# Minibinder substitutions against an anti-sigma factor antagonist

The target is the anti-sigma factor antagonist from Actinomadura.

Target sequence: MSGPPTKCGCPHRRPGHTIVALSGALDGAAAPALREHLIGALRHSGRLLILDLREVASADAAGLAVLVGIQRRAAGLGITVRLAAPGPQVAAQLRLTALDRTLTVHPTRDIHAEIAV

Starting binder: PKRLKKLMRNLLELIADAAKSYKKPPSREEMIDMLVMFRLIMRRALADDDDDHDDGDEILAQFERALERVFGRFMSGREVESIFKEVERRMAQ

Structure prediction before any mutation:
Amino acid sequence: MSGPPTKCGCPHRRPGHTIVALSGALDGAAAPALREHLIGALRHSGRLLILDLREVASADAAGLAVLVGIQRRAAGLGITVRLAAPGPQVAAQLRLTALDRTLTVHPTRDIHAEIAV
Amino acid sequence: PKRLKKLMRNLLELIADAAKSYKKPPSREEMIDMLVMFRLIMRRALADDDDDHDDGDEILAQFERALERVFGRFMSGREVESIFKEVERRMAQ
Repeated sequence: MSGPPTKCGCPHRRPGHTIVALSGALDGAAAPALREHLIGALRHSGRLLILDLREVASADAAGLAVLVGIQRRAAGLGITVRLAAPGPQVAAQLRLTALDRTLTVHPTRDIHAEIAV
Repeated sequence: PKRLKKLMRNLLELIADAAKSYKKPPSREEMIDMLVMFRLIMRRALADDDDDHDDGDEILAQFERALERVFGRFMSGREVESIFKEVERRMAQ
């Protein structure tokens, strides 16, 4: 009953977390590059992908739509996505759209909780 | 109910504002992402309403017609139909 000495010959997701820091404005102008960047991050991500929003100055619905699309793609790969440390404007946009519940958000003051095992 | 209609108005304003931030017409994937996101937001808002009336279906239908009007400015009628088919497929996953 022993399996093969290596895992099925395919890479499998390692335990732990991956942090991607985003910056600038998350908007329609940034959307193509943001999407490609995050798809690339998913290829090498652990089971938890944390998007650090500390340096993101603003977001609009176009930018948030990229994040939702990435979260849904990640779910199909067994990856949980969390948003961390949104600034005031981004937090307001997340509340306005009620995406703060859909895209699990950790406040700035709980940095250790953002990485919790 | 007034809260769901206010949410719908706020979301449509967010769509119109976001449309201005695209430097080029949004790609197919960008439009699909937007439509999936807004359908998820509206479906969640309808599910959170304690009122289980059929009015929720009509509000959702009005919202989706408004989305088609906003996004129809960027694409042909064939493109609209193809994109909405893909959105339906992704929402079923």

All structures here are predictions, and every binding outcome is computed from them rather than measured.

## Glutamate 13 to asparagine, glutamate 29 to glutamine, leucine 40 to valine

Q: In the binder, Glu13 makes no steady contact, Glu29 grazes target Arg35, and Leu40, on helix 2, rests against target Arg72. What do these substitutions do?

A: Predicted affinity holds level, so the starting binder remains the current lead. Gln29 packs against Arg35 and Val40 adds target Val68, but losses elsewhere may offset them.

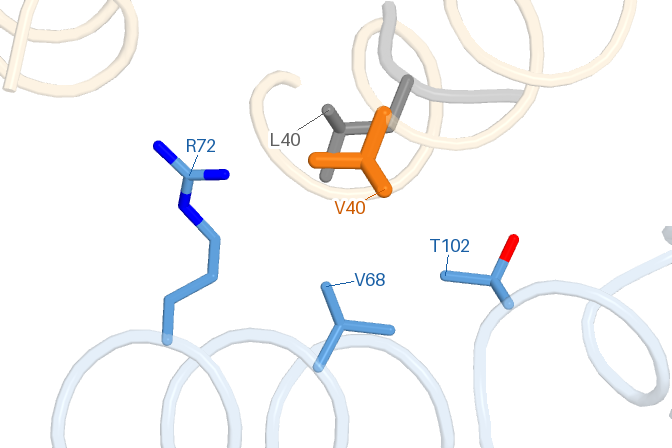
Leucine 40 to valine beside target Val68, Arg72 and Thr102, with the old side chain gray, the new one orange and target residues blue. In every panel, a dashed line is a polar contact in that particular model; a bond that most other predictions lack is treated as absent in the text.

## Arginine 3 to glutamate, aspartate 33 to glutamate

Q: Binder Arg3 has no steady partner, while Asp33, on helix 2, forms a salt bridge with target Arg35 and touches Ala65. Can glutamates stand in?

A: The modelled interface deteriorates. Glu33 keeps the bridge but leaves Ala65, suggesting that length matters alongside charge, though Glu3 may contribute.

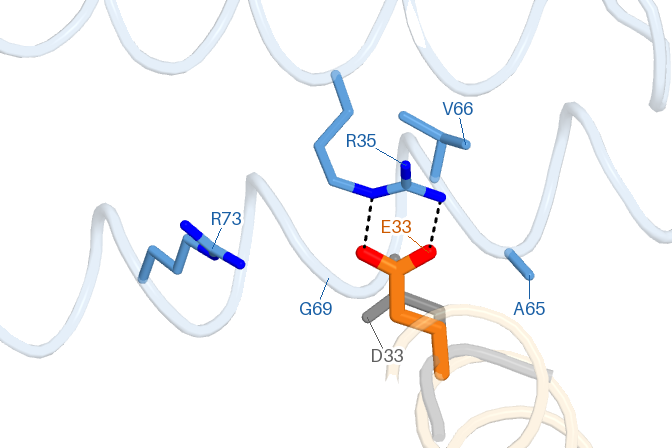
Aspartate 33 to glutamate near target Arg35 and Ala65.

## Leucine 14 to proline, alanine 18 to asparagine, glutamate 30 to tyrosine

Q: On binder helix 1, Leu14 touches target Leu96, and Ala18 meets Ala61 and Ala62. On helix 2, Glu30 meets target Ala31 and Pro32. What follows?

A: Predicted affinity falls sharply. Pro14 shifts to target Asp60, Asn18 to Gly28, and Tyr30 keeps only Ala31. Proline lacks a backbone hydrogen-bond donor and may distort helix 1.

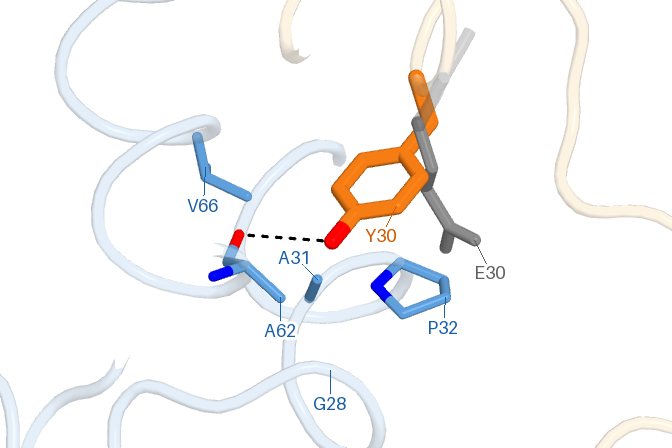
Glutamate 30 to tyrosine near target Ala31 and Pro32.

## Leucine 11 to isoleucine, serine 21 to alanine, arginine 44 to tryptophan

Q: Binder Leu11 brushes target Thr97, and Arg44 hydrogen-bonds to Thr102. Ser21, late in helix 1, touches target Asp27 and hydrogen-bonds to Asp60 and the Gly28 and Ala29 backbone. How does this design compare?

A: It comes out behind in the prediction. Ile11 packs on Thr97 and Trp44 on target Arg101, but Ala21 holds nothing. The lost hydrogen bonds probably outweigh the new packing.

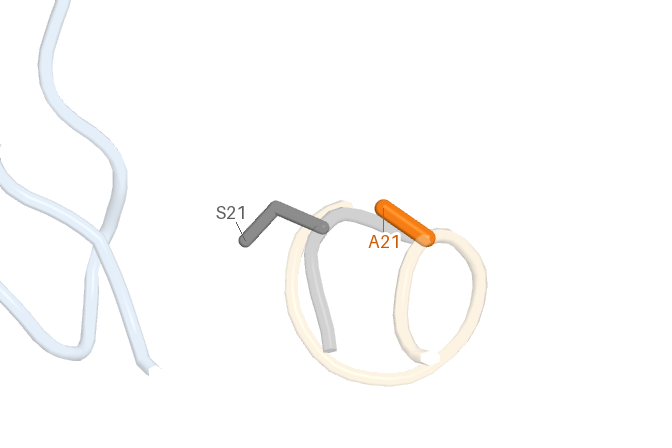
Serine 21 to alanine, with the old binder laid onto the new pose and no target residue close enough to draw.

## Leucine 11 to valine, leucine 40 to valine

Q: Binder Leu11 only skims target Thr97, and Leu40 leans on Arg72. What do shorter side chains bring?

A: Predicted affinity rises, and this becomes the current lead. Val11 packs against Thr97, Val40 adds target Val68, and binder Leu7 gains Thr97 and Ala98, although Ser21 loses contacts. Compact side chains may seat the helices better; Val40 also appeared in a neutral design, so its share is uncertain.

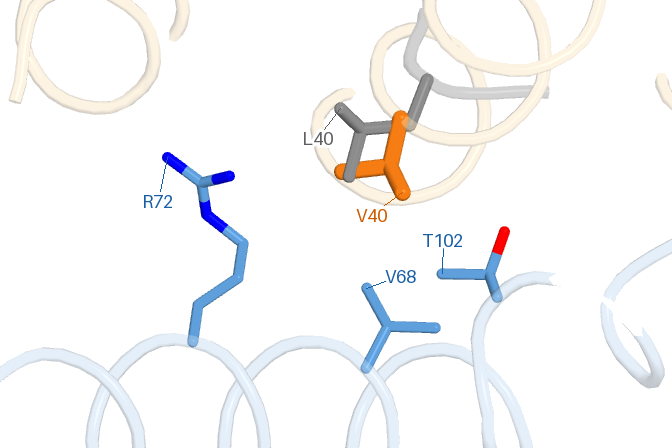
Leucine 40 to valine beside target Val68, Arg72 and Thr102.

## Isoleucine 15 to leucine, methionine 37 to phenylalanine

Q: Binder Ile15 touches target Ala61. Met37, on helix 2, fills a hydrophobic patch of target Ala61, Leu64, Ala65, Val68 and Leu99. How do the replacements fare?

A: They are predicted to weaken binding. Phe37 keeps the same partners, but Leu15 scarcely reaches Ala61 and binder Val11 leaves target Thr97. The rigid ring may displace helix 1.

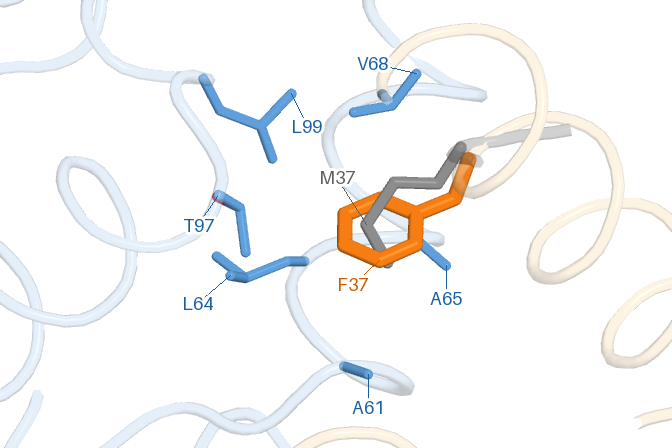
Methionine 37 to phenylalanine among target Ala61, Leu64, Ala65, Val68 and Leu99.

## Lysine 6 to arginine, methionine 34 to leucine, isoleucine 41 to valine

Q: Binder Lys6 has no steady contact. On helix 2, Met34 covers target Ala61 and Ala62, and Ile41 spans Thr97 and Leu99. Do conservative substitutions matter?

A: Together they are predicted to be damaging. Leu34 trades Ala62 for Ala65, and the shorter Val41 loses Thr97, possibly loosening the packing.

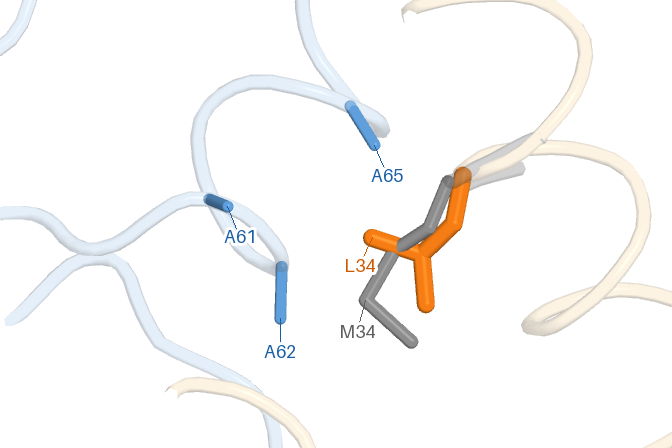
Methionine 34 to leucine beside target Ala61, Ala62 and Ala65.

## Leucine 7 to isoleucine, leucine 46 to valine

Q: Binder Leu7, early in helix 1, lies against target Thr97 and Ala98; Leu46 has no steady partner. What changes?

A: The pair is predicted to be tolerated, and the current lead stays. Ile7 keeps only Ala98 while binder Val40 gains target Thr102, perhaps an even exchange.

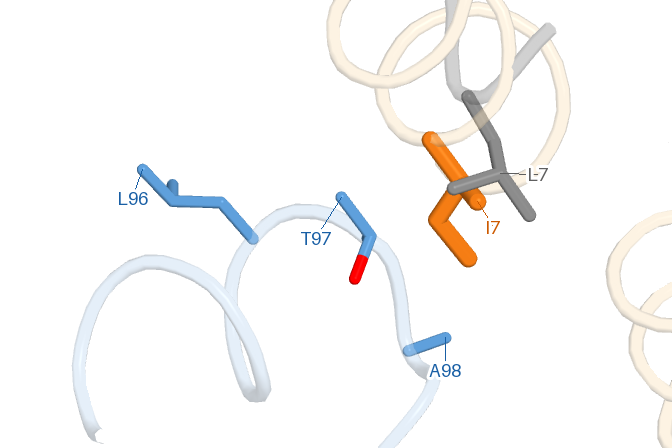
Leucine 7 to isoleucine near target Thr97 and Ala98.

## Leucine 7 to isoleucine, methionine 34 to leucine, glycine 72 to glutamate

Q: Binder Leu7 touches target Thr97 and Ala98, and Met34 touches Ala61 and Ala62. Binder Gly72, in helix 3, has no steady contact. How does the combination do?

A: The modelled interface improves, giving a new current lead. Ile7 holds Ala98, Leu34 covers Ala61 and Ala65, and binder Ser21 regains target Asp27 and Gly28. Glu72 makes no steady contact but may stabilize its helix better than glycine. No substitution earns the credit alone.

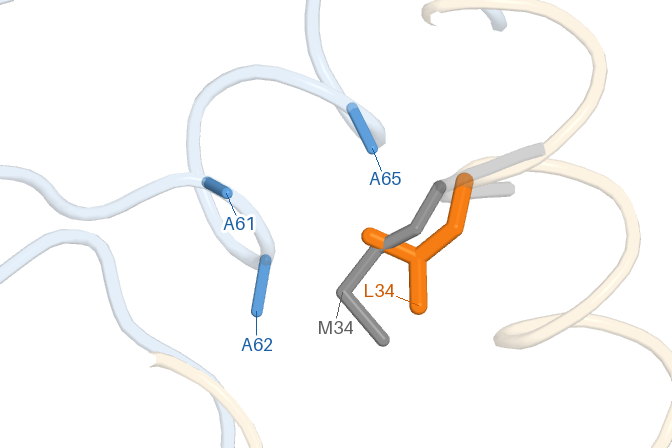
Methionine 34 to leucine beside target Ala61, Ala62 and Ala65.

## Leucine 14 to methionine, methionine 37 to leucine

Q: Binder Leu14 now grazes target Ala61, Gln93 and Thr97, while Met37 fills the hydrophobic patch. What if they swap identities?

A: Predicted affinity falls. Met14 packs on Ala61 and Thr97, but Leu37 loses target Leu64 and Val68. Methionine's flexible, unbranched reach seems to suit that patch.

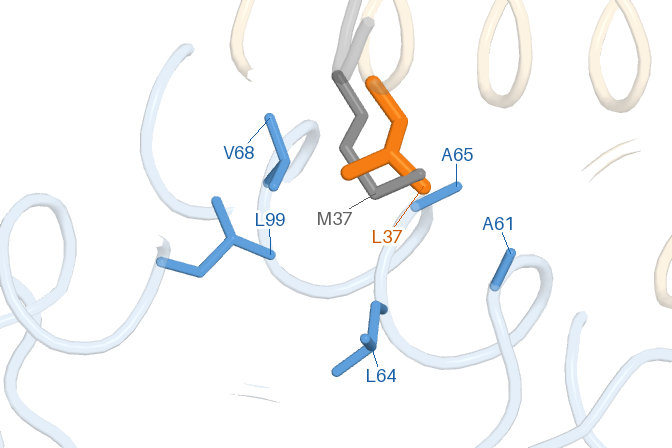
Methionine 37 to leucine among target Ala61, Leu64, Ala65, Val68 and Leu99.

## Arginine 3 to glutamate, aspartate 33 to glutamate, on the current lead

Q: Binder Arg3 now sits near the like-charged target Arg101, and Asp33 still meets Arg35 and Ala65. What does this pair do here?

A: It is predicted to weaken binding. Glu3 forms a salt bridge with Arg101 and Glu33 keeps Arg35, yet both Glu33 and binder Leu34 lose Ala65. That packing may matter more than the added bridge.

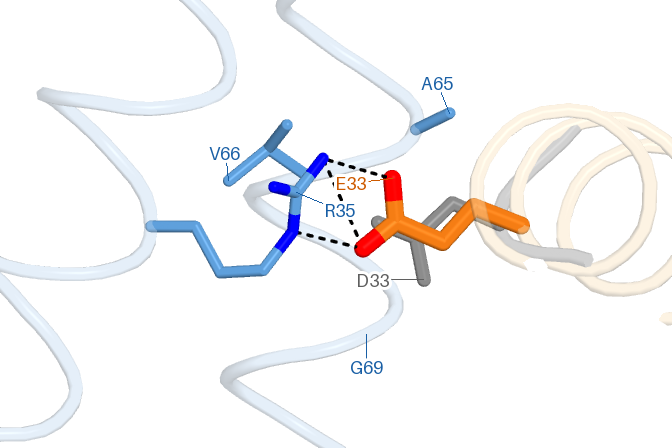
Aspartate 33 to glutamate near target Arg35 and Ala65.

## Leucine 14 to methionine, phenylalanine 74 to histidine

Q: Binder Leu14 lightly touches target Ala61, Gln93 and Thr97; Phe74, in helix 3, has no steady target contact. What is the result?

A: The design comes out far behind in the prediction. Met14 packs against all three, so the contacts explain little. The more polar His74 might unsettle the binder's fold.

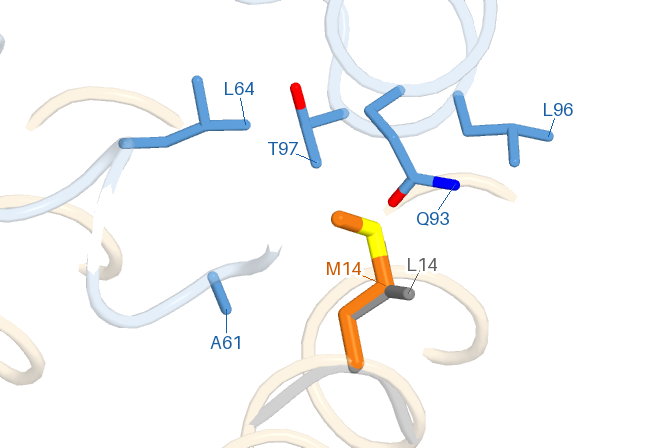
Leucine 14 to methionine near target Ala61, Gln93 and Thr97.

## Glutamate 30 to glutamine, histidine 53 to glutamate, glycine 77 to proline

Q: Binder Glu30 brushes target Ala31, Pro32 and Arg35. His53, in a loop, and Gly77, in helix 4, have no steady partners. What happens?

A: The modelled interface deteriorates badly. Gln30 hydrogen-bonds to the target Gly28 backbone, while binder Ser21 loses that bond. Pro77 may also strain the fold.

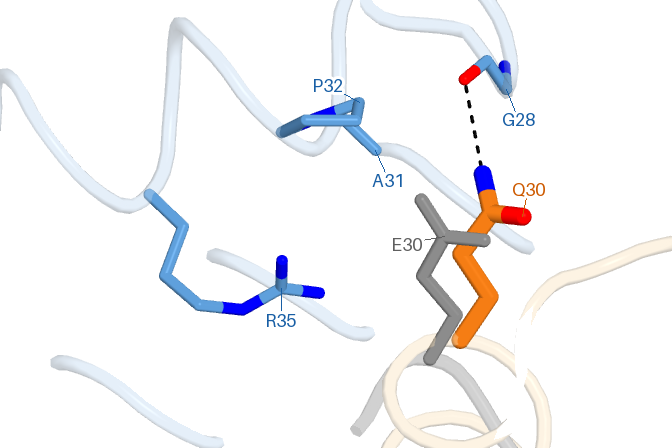
Glutamate 30 to glutamine near target Gly28, Ala31, Pro32 and Arg35.

## Tyrosine 22 to tryptophan, aspartate 33 to arginine, valine 36 to glycine

Q: Binder Tyr22, in the loop after helix 1, covers target Gly28 and Ala62. Asp33 pairs with target Arg35, and Val36 skims Val68 and Arg72. Where does this lead?

A: Predicted affinity falls steeply, and no reliable binding arrangement emerges. Plausibly, Arg33 repels Arg35 and Gly36 destabilizes helix 2.

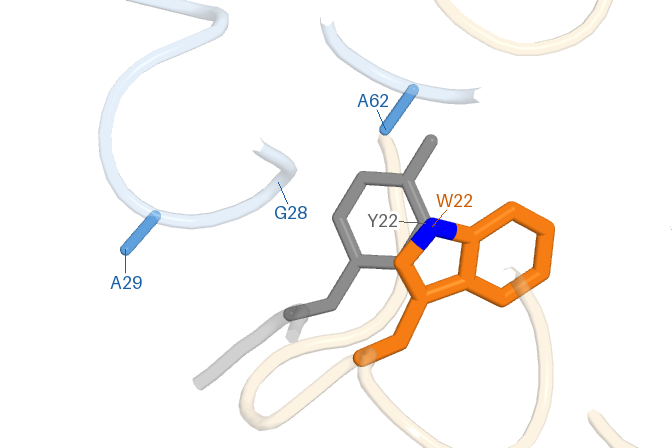
Tyrosine 22 to tryptophan near target Gly28, Ala29 and Ala62, with the variant laid onto the earlier design's pose.

## Asparagine 10 to lysine, tyrosine 22 to tryptophan, isoleucine 41 to valine

Q: Binder Asn10 touches target Leu96 and hydrogen-bonds to its backbone. Tyr22 meets target Gly28 and Ala62, and Ile41 meets Thr97 and Leu99. How do these substitutions fare?

A: Predicted affinity is essentially unchanged, and the current lead stands. Lys10 loses the hydrogen bond, Trp22 its contacts and Val41 Thr97, so the contacts leave this unexplained. Trp22 and Val41 alone seem unlikely to account for the earlier setbacks.

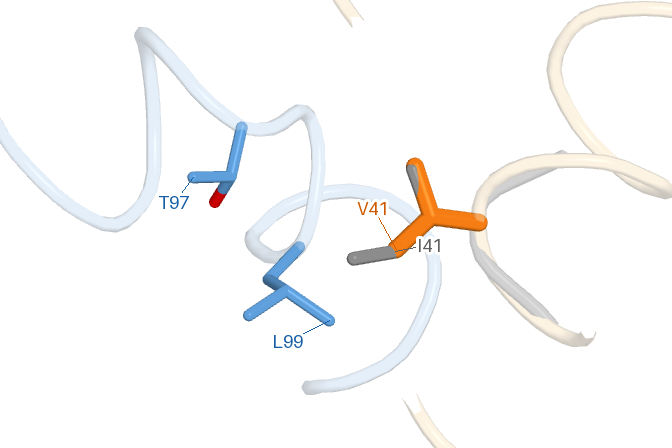
Isoleucine 41 to valine beside target Thr97 and Leu99.

## Isoleucine 7 to lysine, isoleucine 41 to methionine

Q: Binder Ile7 rests on target Ala98, and Ile41 on Thr97 and Leu99. What does replacing both do?

A: It is predicted to be severely damaging. Lys7 finds no steady partner, Met41 loses Leu99, and binder Val11 leaves Thr97. This stretch of target apparently prefers branched hydrophobic side chains.

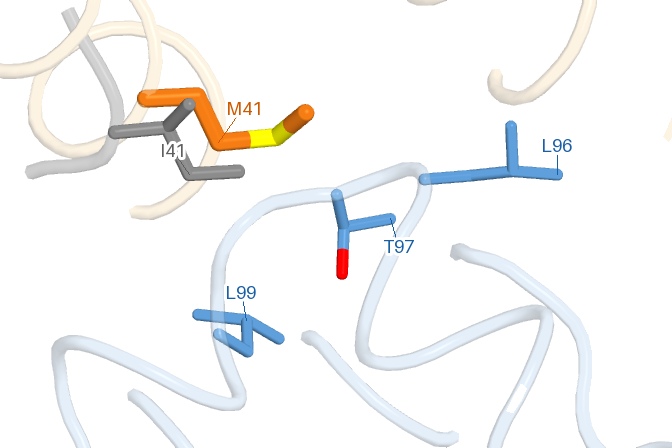
Isoleucine 41 to methionine near target Thr97 and Leu99.

## Tyrosine 22 to serine, leucine 34 to phenylalanine

Q: Binder Tyr22 lies over target Gly28 and Ala62, and Leu34 over Ala61 and Ala65. What if one shrinks and the other grows?

A: The modelled interface deteriorates. Ser22 makes no steady contact, and Phe34 trades Ala65 for Ala62. Trp22 lost its contacts without apparent cost, so bulk at 34 may contribute.

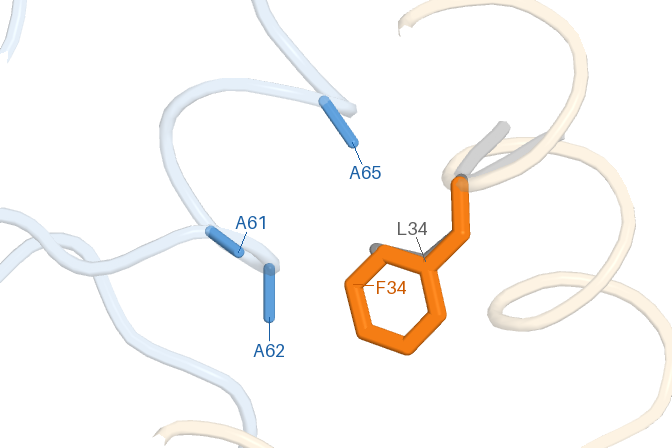
Leucine 34 to phenylalanine beside target Ala61, Ala62 and Ala65.

## Isoleucine 7 to leucine, leucine 14 to methionine, serine 21 to lysine

Q: Binder Ile7 touches target Ala98, Leu14 grazes Ala61, Gln93 and Thr97, and Ser21 hydrogen-bonds to Gly28, Ala29 and Asp60. How does this design compare?

A: It comes out behind in the prediction. Leu7 and Met14 add packing, but Lys21 makes only a salt bridge with Asp60, perhaps a poor substitute for serine's close-range bonds.

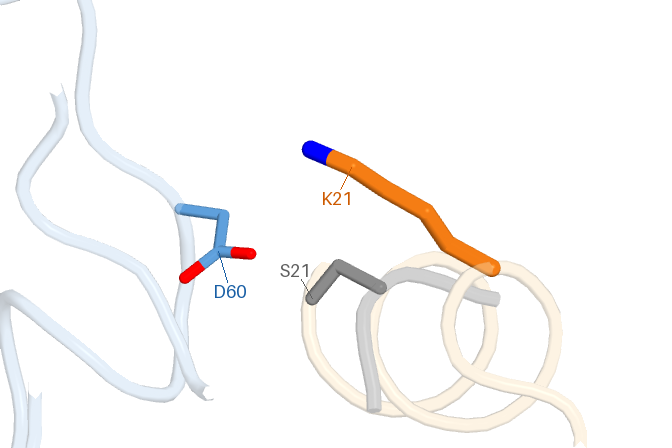
Serine 21 to lysine near target Asp60, with the old binder laid onto the new pose.

## Leucine 14 to alanine, alanine 18 to asparagine, aspartate 48 to glycine

Q: Binder Leu14 skims target Ala61, Gln93 and Thr97, and Ala18 fits against Ala61 and Ala62. Asp48, on helix 2, pairs with target Arg101. What follows?

A: Predicted affinity falls heavily. Ala14 and Asn18 make only glancing contacts, and Gly48 abandons the salt bridge. Polar asparagine probably suits the alanine surface poorly.

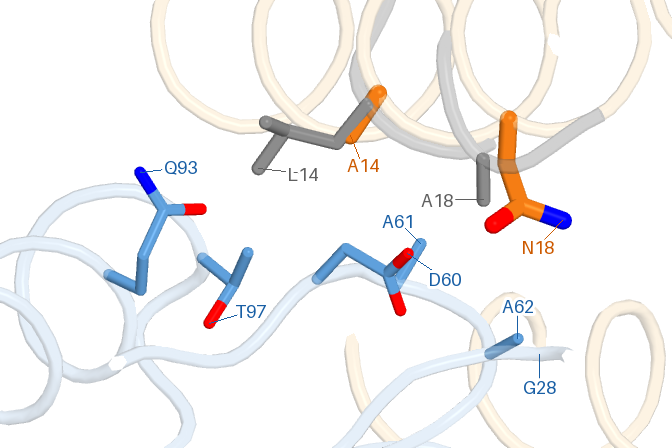
Alanine 18 to asparagine and leucine 14 to alanine near target Asp60, Ala61, Ala62, Gln93 and Thr97.

## What this target wants

The best design in the predictions carries leucine 7 to isoleucine, leucine 11 to valine, methionine 34 to leucine, leucine 40 to valine and glycine 72 to glutamate.

Final binder: PKRLKKIMRNVLELIADAAKSYKKPPSREEMIDLLVMFRVIMRRALADDDDDHDDGDEILAQFERALERVFERFMSGREVESIFKEVERRMAQ

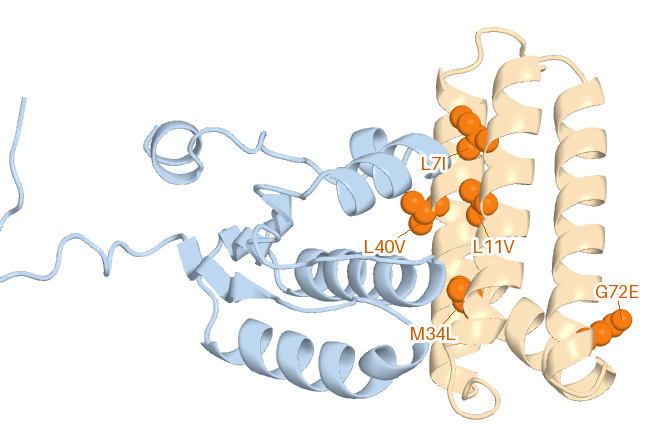
The final complex, with the target pale blue, the binder pale orange and side chains that differ from the start as orange spheres.

The predictions favor a hydrophobic center: binder Met37 reaching target Leu64, Val68 and Leu99, with small Ala18 and moderate Leu34 against the target's alanines. Branched hydrophobic side chains at binder positions 7, 11, 40 and 41 cover target Val68 and the stretch from Thr97 to Thr102. At the edges, they favor binder Asp33 facing Arg35, Asp48 facing Arg101, and a small hydrogen-bonding Ser21 near Asp60.

Since substitutions came in groups, individual blame remains an inference. Still, the predictions discourage aromatic rings at binder positions 34 and 37, asparagine at 18, lysine at 7, longer or positive side chains at 33, replacing Leu14 or Phe74, and new prolines or glycines within helices.